The starting design was a 94-residue minibinder set against a helix-turn-helix protein from Alphaproteobacteria, of which the sequence below may be a single domain.

Target sequence: MIRSEHCRAARALLGWTQQELADQADLGLITVRNFEAGKTTPHKGTLRLLRETFERHGITFITEGGVGVMLTDTHASQP

Starting binder sequence: SFLNSKNWIFFMMPELPNGNYRISLYYPGGSVEGEVKSKKAADLLFAAGAAALISPEAGRRLLARAAAEDEEATEEDIEEARKELEKLIELLSQ

Backbone model:
Amino acid sequence: MIRSEHCRAARALLGWTQQELADQADLGLITVRNFEAGKTTPHKGTLRLLRETFERHGITFITEGGVGVMLTDTHASQP
Amino acid sequence: SFLNSKNWIFFMMPELPNGNYRISLYYPGGSVEGEVKSKKAADLLFAAGAAALISPEAGRRLLARAAAEDEEATEEDIEEARKELEKLIELLSQ
Repeated sequence: MIRSEHCRAARALLGWTQQELADQADLGLITVRNFEAGKTTPHKGTLRLLRETFERHGITFITEGGVGVMLTDTHASQP
Repeated sequence: SFLNSKNWIFFMMPELPNGNYRISLYYPGGSVEGEVKSKKAADLLFAAGAAALISPEAGRRLLARAAAEDEEATEEDIEEARKELEKLIELLSQ
């Protein structure tokens, strides 16, 4: 499961505001804000939606051997 | 396509046996590491360090934003994260 730290790091790598993440994930801004602040633990369905949204944009989450976030630059797919 | 090898960014934060936290950035050209005592400093640095791979200024801006948004971060946590971020930025510039 992704944690608040993962979410902030992934969003930073993509250059997104909390509102932009909320729009991309089809979530309310308050949901994203409270999660990143550590005030709530969203339902498993919401966490999965966040993870999938990030993964669609080139983010991979690493959960073995530590806690990690990786960005693969899809821009390199240019001709 | 399998031609995308140069654009990987990797960032980990394992807790060490001594109770400290290591922040490691692995990328196709190498790696850099940092270490902090506070878990809160590690959390702040983890987010900001990812942005620092894009640019030093992005890393600094994100650290300031994350610190301002985090009601539980103390001034000591923020300063520890900031000092370590600057070390990582310097290492990345080499």

All structures and effects on binding described here were inferred by computation, not observed in experiments.

The binder's first helix lay across the target. Binder F46 sat between target helix residues E5 and A9 and target strand residues V67, G68 and V69. Binder A47 met target R8, binder A50 and I54 rested against target L13, and binder K39 formed a salt bridge with target E5. On the binder's second helix, L62 contacted target A12, while binder R65 and E69 lay near the like charges of target R11 and E36, respectively.

## Mutant 1: F46W

F46W, in the binder's first helix, scored below the starting design. The phenylalanine had fitted between target E5 and A9 and the V67–V69 strand, whereas the tryptophan mutant could not be placed reliably. The larger indole ring may have been too bulky for a site walled partly by backbone.

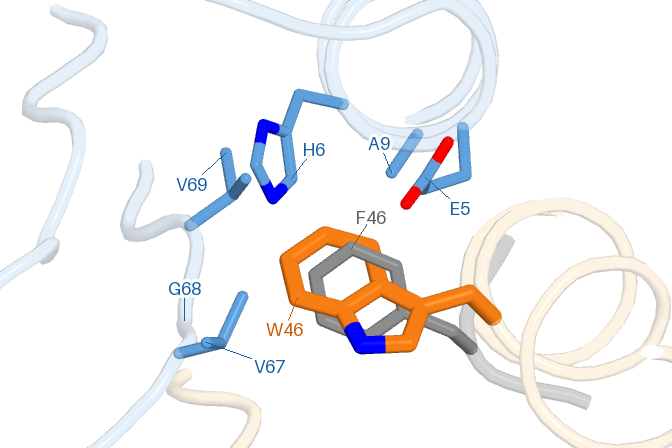
F46W is shown with the old side chain in gray, the new one in orange, and target residues including E5, A9 and V67–V69 in blue. In every panel, a dashed line is a polar contact in that particular model; some don't hold up in repeat predictions, and the text doesn't count them.

## Mutant 2: N7D

N7D was predicted to weaken binding relative to the starting design. This loop asparagine had only grazed target L71, T72 and D73, and no dependable bound arrangement emerged with aspartate. Repulsion between the new carboxylate and target D73 was one possible cause.

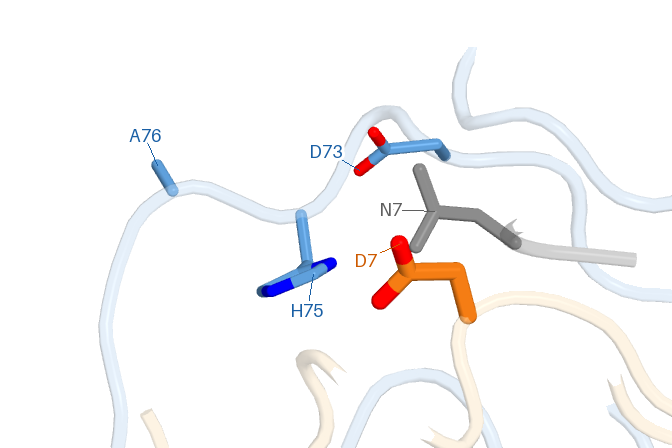
N7D is shown beside target D73, H75 and A76.

## Mutant 3: F46Y

F46Y gave a poorer predicted binder than the starting design. With tyrosine replacing the ring that had contacted target E5, A9 and V67–V69, the binder's position became uncertain. Tyrosine adds only a hydroxyl, but that group needs room and is costly to remove from water. Together with F46W, this suggested a snug site suited to an unsubstituted phenyl ring.

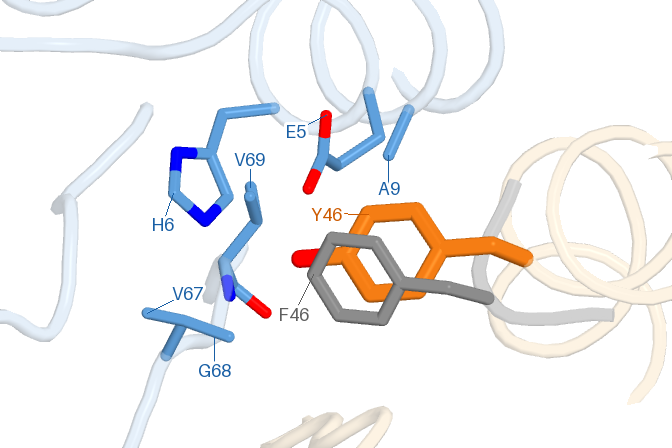
F46Y is drawn with target E5, H6, A9 and V67–V69.

## Mutant 4: N4F/D70Q

The paired loop changes N4F/D70Q were predicted to impair binding, and the starting design was kept. Binder N4 had brushed target A76, and binder D70 had held no lasting contact. The mutant had no well-defined placement, so the contacts neither explained the loss nor assigned it to either change.

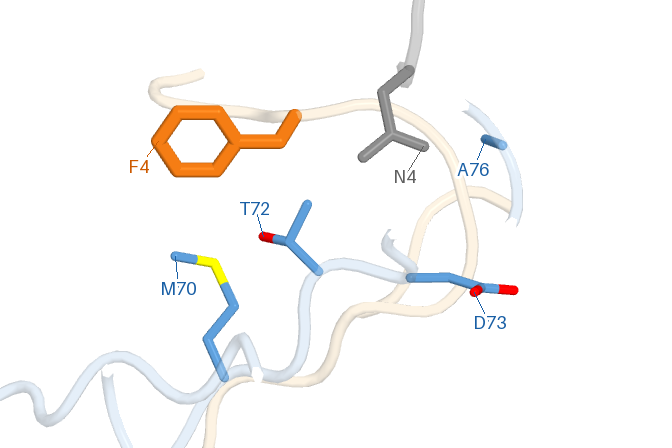
N4F is overlaid on the earlier design's pose, with target M70, T72, D73 and A76.

## Mutant 5: A50K

A50K, in the first helix, scored below the starting design, which remained the incumbent. The alanine methyl had rested against target L13, but the lysine mutant could not be positioned with confidence. A long, charged side chain probably fitted poorly into this close, nonpolar contact.

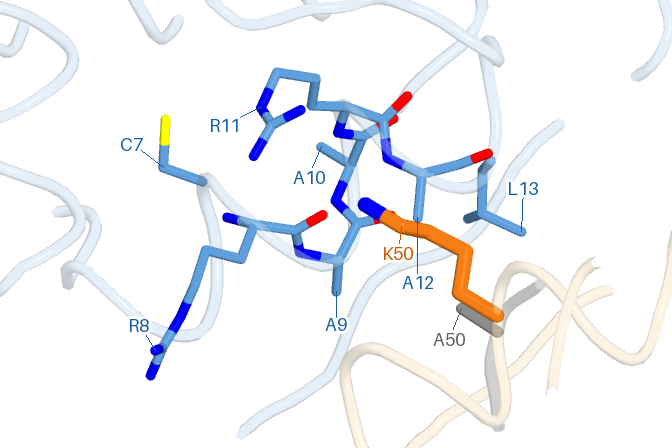
A50K is overlaid on the earlier design's pose, with target residues C7 through L13.

## Mutant 6: A66L

A66L scored far above the starting design and became the incumbent. Alanine at this second-helix position had made no sustained contact, whereas leucine reached target R8. The methylene groups of arginine offer a nonpolar surface, which the longer side chain may have covered. Near the binder's N terminus, L3 also gained contacts with target L71 and T74, and binder K6 gained a backbone hydrogen bond to target T74.

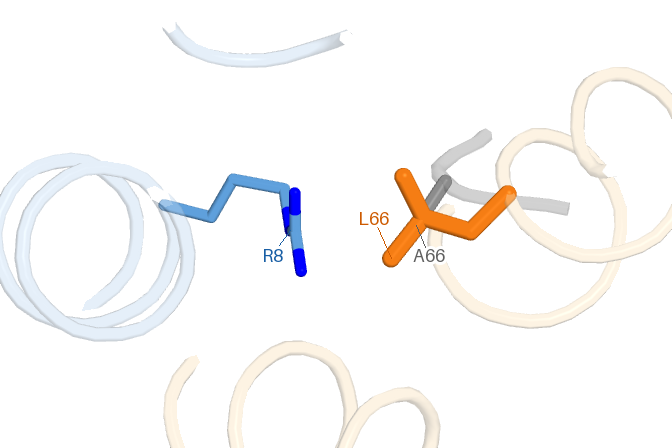
A66L is shown with target R8.

## Mutant 7: F10M/F11A

Added to A66L, the first-strand changes F10M/F11A were predicted to strengthen binding greatly, and both were carried forward. Binder F10 had contacted target I62, V69 and M70; methionine retained I62 and M70. Binder position 11 kept its backbone hydrogen bond to target V69, which did not require the ring. Binder M12 gained contacts with target I62 and V67, while the recently acquired contacts of binder L3 and K6 disappeared.

Less aromatic bulk may have let the two strands settle together more closely, although neither change was tested alone.

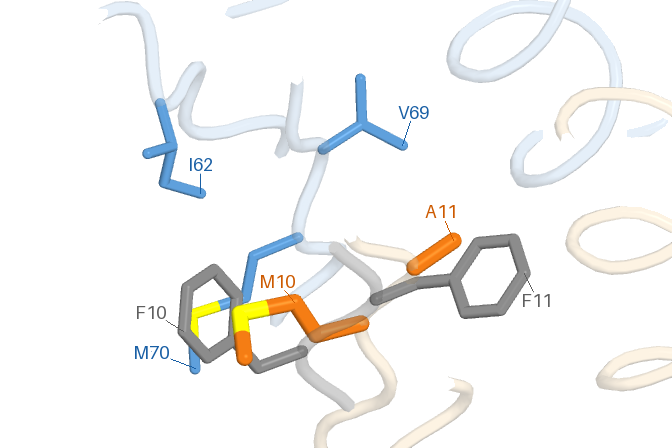
F10M/F11A is drawn with target I62, V69 and M70.

## Mutant 8: L62A

L62A, in the second helix, produced a far better predicted binder and joined the incumbent. Leucine in the preceding design and alanine in this one both made only glancing contact with target A12. The differences lay elsewhere: binder D43, A51 and R65 gained contacts with target R8, A12 and T17, respectively, and binder K39 no longer lay near the like charge of target R3. Trimming the side chain plausibly allowed the binder's helices to seat better.

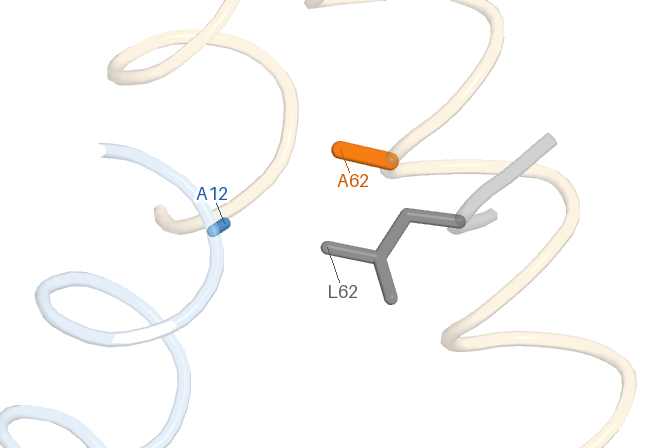
L62A is shown beside target A12.

## Mutant 9: A11S

A11S scored about level with the incumbent and was not retained. Serine preserved the first strand's backbone hydrogen bond to target V69, although binder D43 and A47 lost their packing against target R8. Main-chain pairing at this position appeared to tolerate either small side chain.

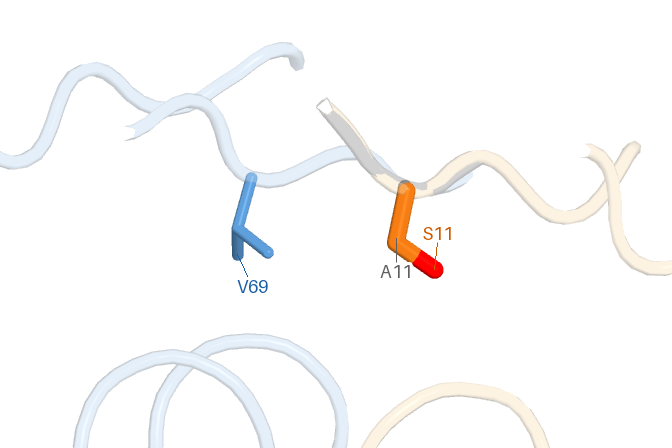
A11S is shown with target V69.

## Mutant 10: F46Y/A62I

F46Y/A62I scored far below the incumbent. Like phenylalanine, binder Y46 lay against target E5, A9 and V67, but it exchanged the packing against G68 and V69 for hydrogen bonding to the V67–V69 backbone. Binder I62 pressed against target A12, which alanine had only skimmed. Binder I9 gained contact with target L13, while binder M12, R65 and L66 lost target G68, T17 and R8, respectively.

The new hydrogen bonding evidently did not compensate. Both changes could have contributed, since tyrosine alone had been unfavorable in the starting design and removing bulk at binder position 62 had helped.

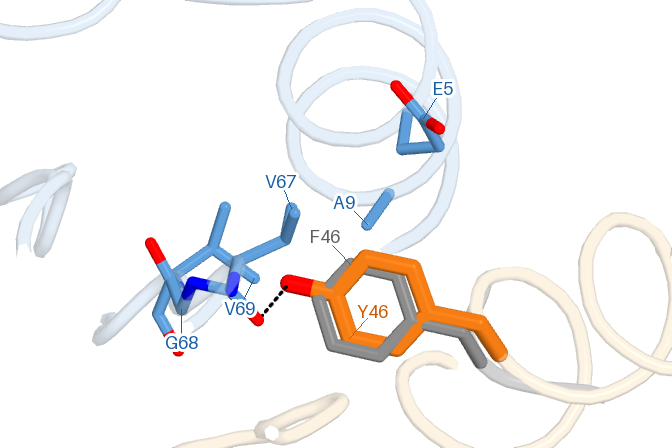
F46Y is shown among target E5, A9 and V67–V69.

## Mutant 11: I9V/I54V

I9V/I54V left predicted binding essentially unchanged, and the incumbent stood. In the first strand, binder V9 kept the backbone hydrogen bond to target L71 but lost isoleucine's packing against it. In the first helix, binder V54 only brushed target L13 and L71, where isoleucine had contacted L13 fully. Binder D43 also lost its packing with target R8. The interface thus seemed to tolerate slightly shorter branched side chains here.

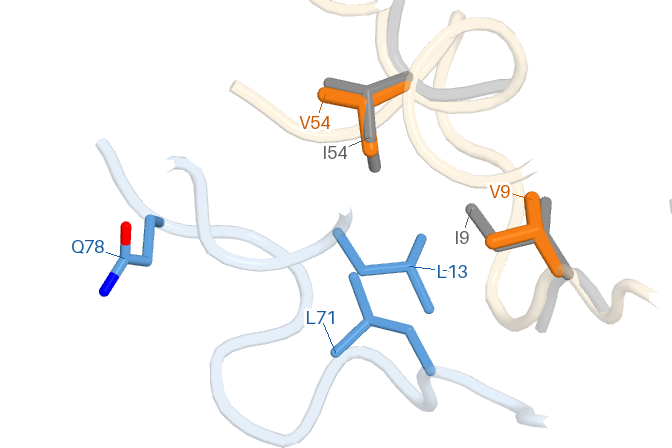
I9V/I54V is drawn with target L13, L71 and Q78.

## Mutant 12: K39A/E71D

K39A/E71D was neither a better nor a poorer predicted binder and was set aside. Alanine removed the salt bridge from binder K39 to target E5. Binder loop residue E71, by now only lightly touching target K39, had no persistent partner as aspartate, and binder D43 lost its packing with target R8. The salt bridge apparently contributed little, as is common where water competes for charged groups.

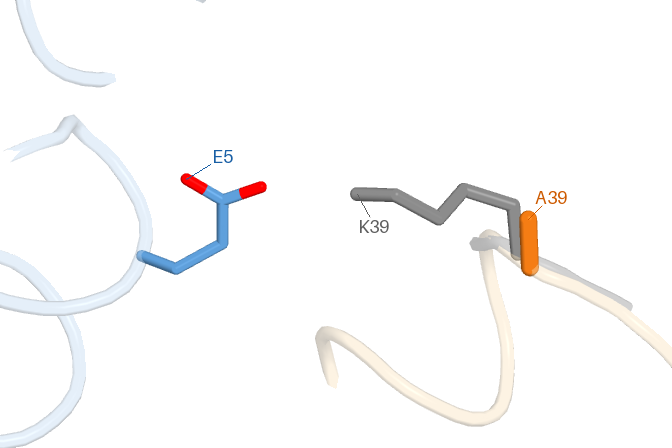
K39A is shown with target E5.

## Mutant 13: R65A

R65A, in the second helix, scored on a par with the incumbent and was not kept. Arginine had contacted target T17 while lying near the positive charge of target R11; alanine did neither. Lost packing and relieved repulsion may have cancelled, or both may have been minor.

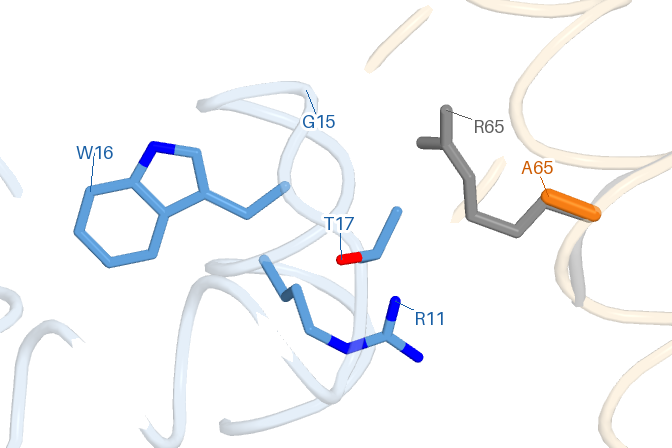
R65A is drawn with target R11, G15, W16 and T17.

## Mutant 14: K39R

K39R had no clear effect on predicted binding, so lysine stayed. Arginine maintained the salt bridge from the first helix to target E5 but also approached the like charge of target R3. As with the alanine-containing mutant, the result suggested that little depended on this side chain.

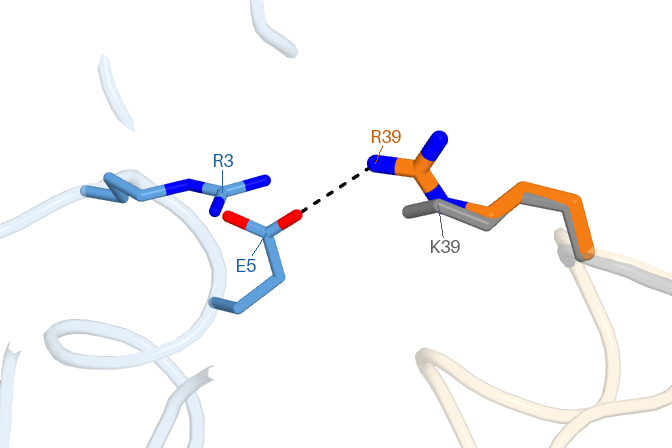
K39R is shown with target R3 and E5.

## Mutant 15: M13K/P14I

The first-strand changes M13K/P14I roughly matched the incumbent without displacing it. Binder M13 had lain against target E5; lysine formed a salt bridge with it, contacted target V67 and kept the backbone hydrogen bond to V67. Isoleucine, like proline, only grazed target G65 and G66. Binder K39 lost its own bridge to target E5, and binder D43 and A47 lost packing with target R8, so the new ion pair may simply have replaced existing interactions.

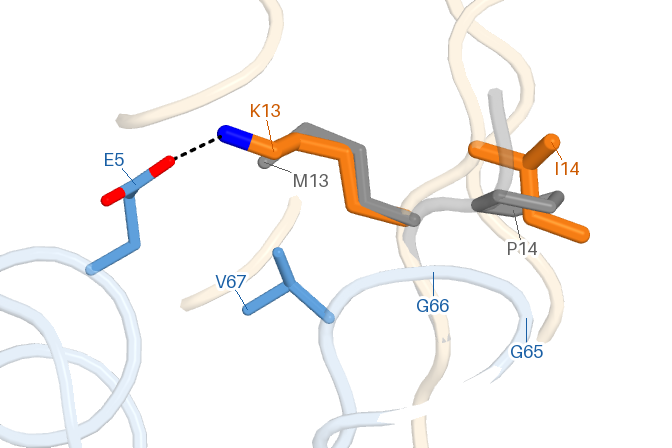
M13K/P14I is drawn with target E5, G65, G66 and V67.

## Mutant 16: M13W

M13W was predicted neither to improve nor to impair binding appreciably, and methionine was retained. Tryptophan preserved both the contact with target E5 and the backbone hydrogen bond to target V67. Binder K39 lost its salt bridge, while binder D43 lost its packing with target R8 and its unfavorable proximity to target E5. This strand position appeared to have room for a large ring.

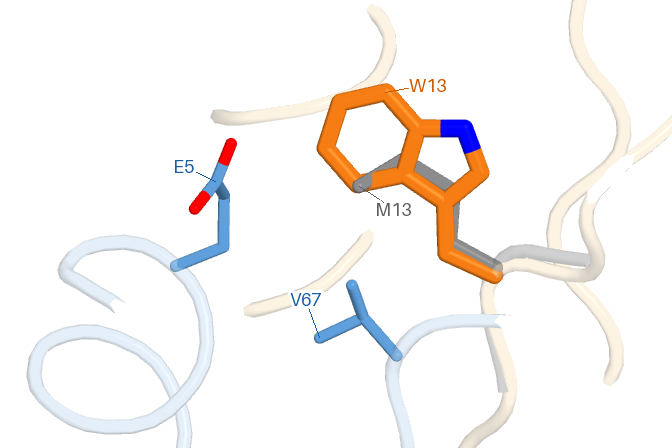
M13W is shown beside target E5 and V67.

## Mutant 17: A11L/A51V

A11L/A51V was a poorer predicted binder than the incumbent. In the first strand, leucine added side-chain contact with target V69 to the existing backbone hydrogen bond; in the first helix, valine met target A12 as alanine had. However, binder M12, I54 and R65 lost their packing with target G68, L13 and T17, respectively, and binder K39 came near the like charge of target R8. The added bulk may have propped the surfaces apart, though the two changes were not separated.

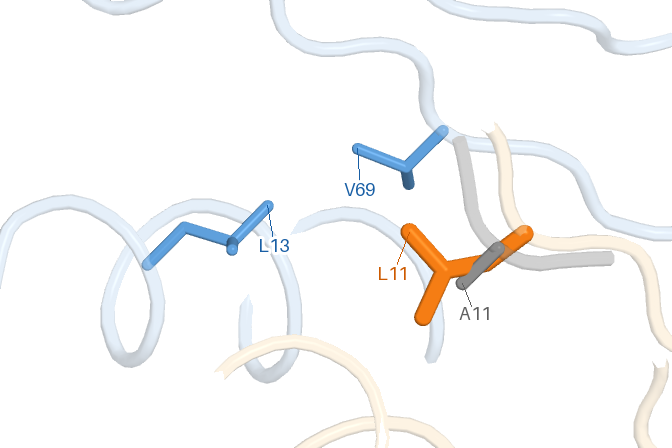
A11L is drawn with target L13 and V69.

## The final design and the target's preferences

The best design overall was F10M/F11A/L62A/A66L, from mutant 8. It was a far better predicted binder than the starting design, and its interface was modelled with confidence.

Final binder sequence: SFLNSKNWIMAMMPELPNGNYRISLYYPGGSVEGEVKSKKAADLLFAAGAAALISPEAGRRALARLAAEDEEATEEDIEEARKELEKLIELLSQ

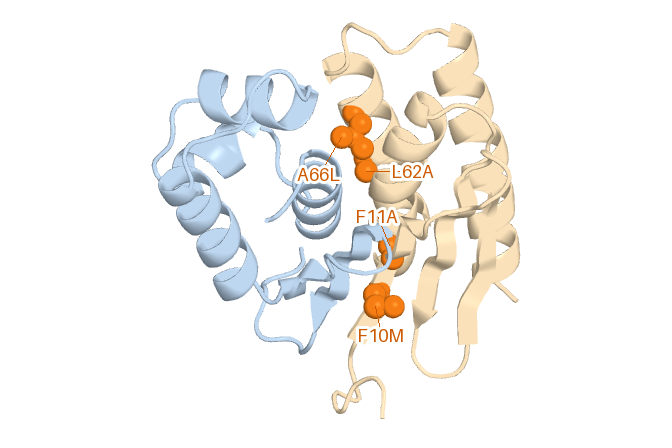
The whole final complex is shown with the target in pale blue, the binder in pale orange, and side chains that differ from the start as orange spheres.

The predictions favored a binder that paired a strand with the target's strand and laid its helices closely against the target's E5–L13 stretch. Binder N7, I9, A11 and M13 made backbone hydrogen bonds to target D73, L71, V69 and V67, respectively, while binder M10 and M12 supplied flexible nonpolar cover for target I62. Methionine at binder position 10 together with a small residue at 11 was preferred, whereas position 13 accepted varied side chains.

On the binder's helices, the predictions favored phenylalanine at 46, leucine at 66 reaching target R8, and alanine at 62. Binder A47, A50 and A51 provided a low, nonpolar surface against target R8, A9, A12 and L13, flanked by isoleucine or valine at binder position 54. The charges at binder positions 39 and 65 appeared dispensable. The predictions argued against tryptophan or tyrosine at binder position 46, lysine at 50, aspartate at 7 and leucine at 62, and, on the evidence of paired changes only, against N4F/D70Q and added bulk at 11 and 51.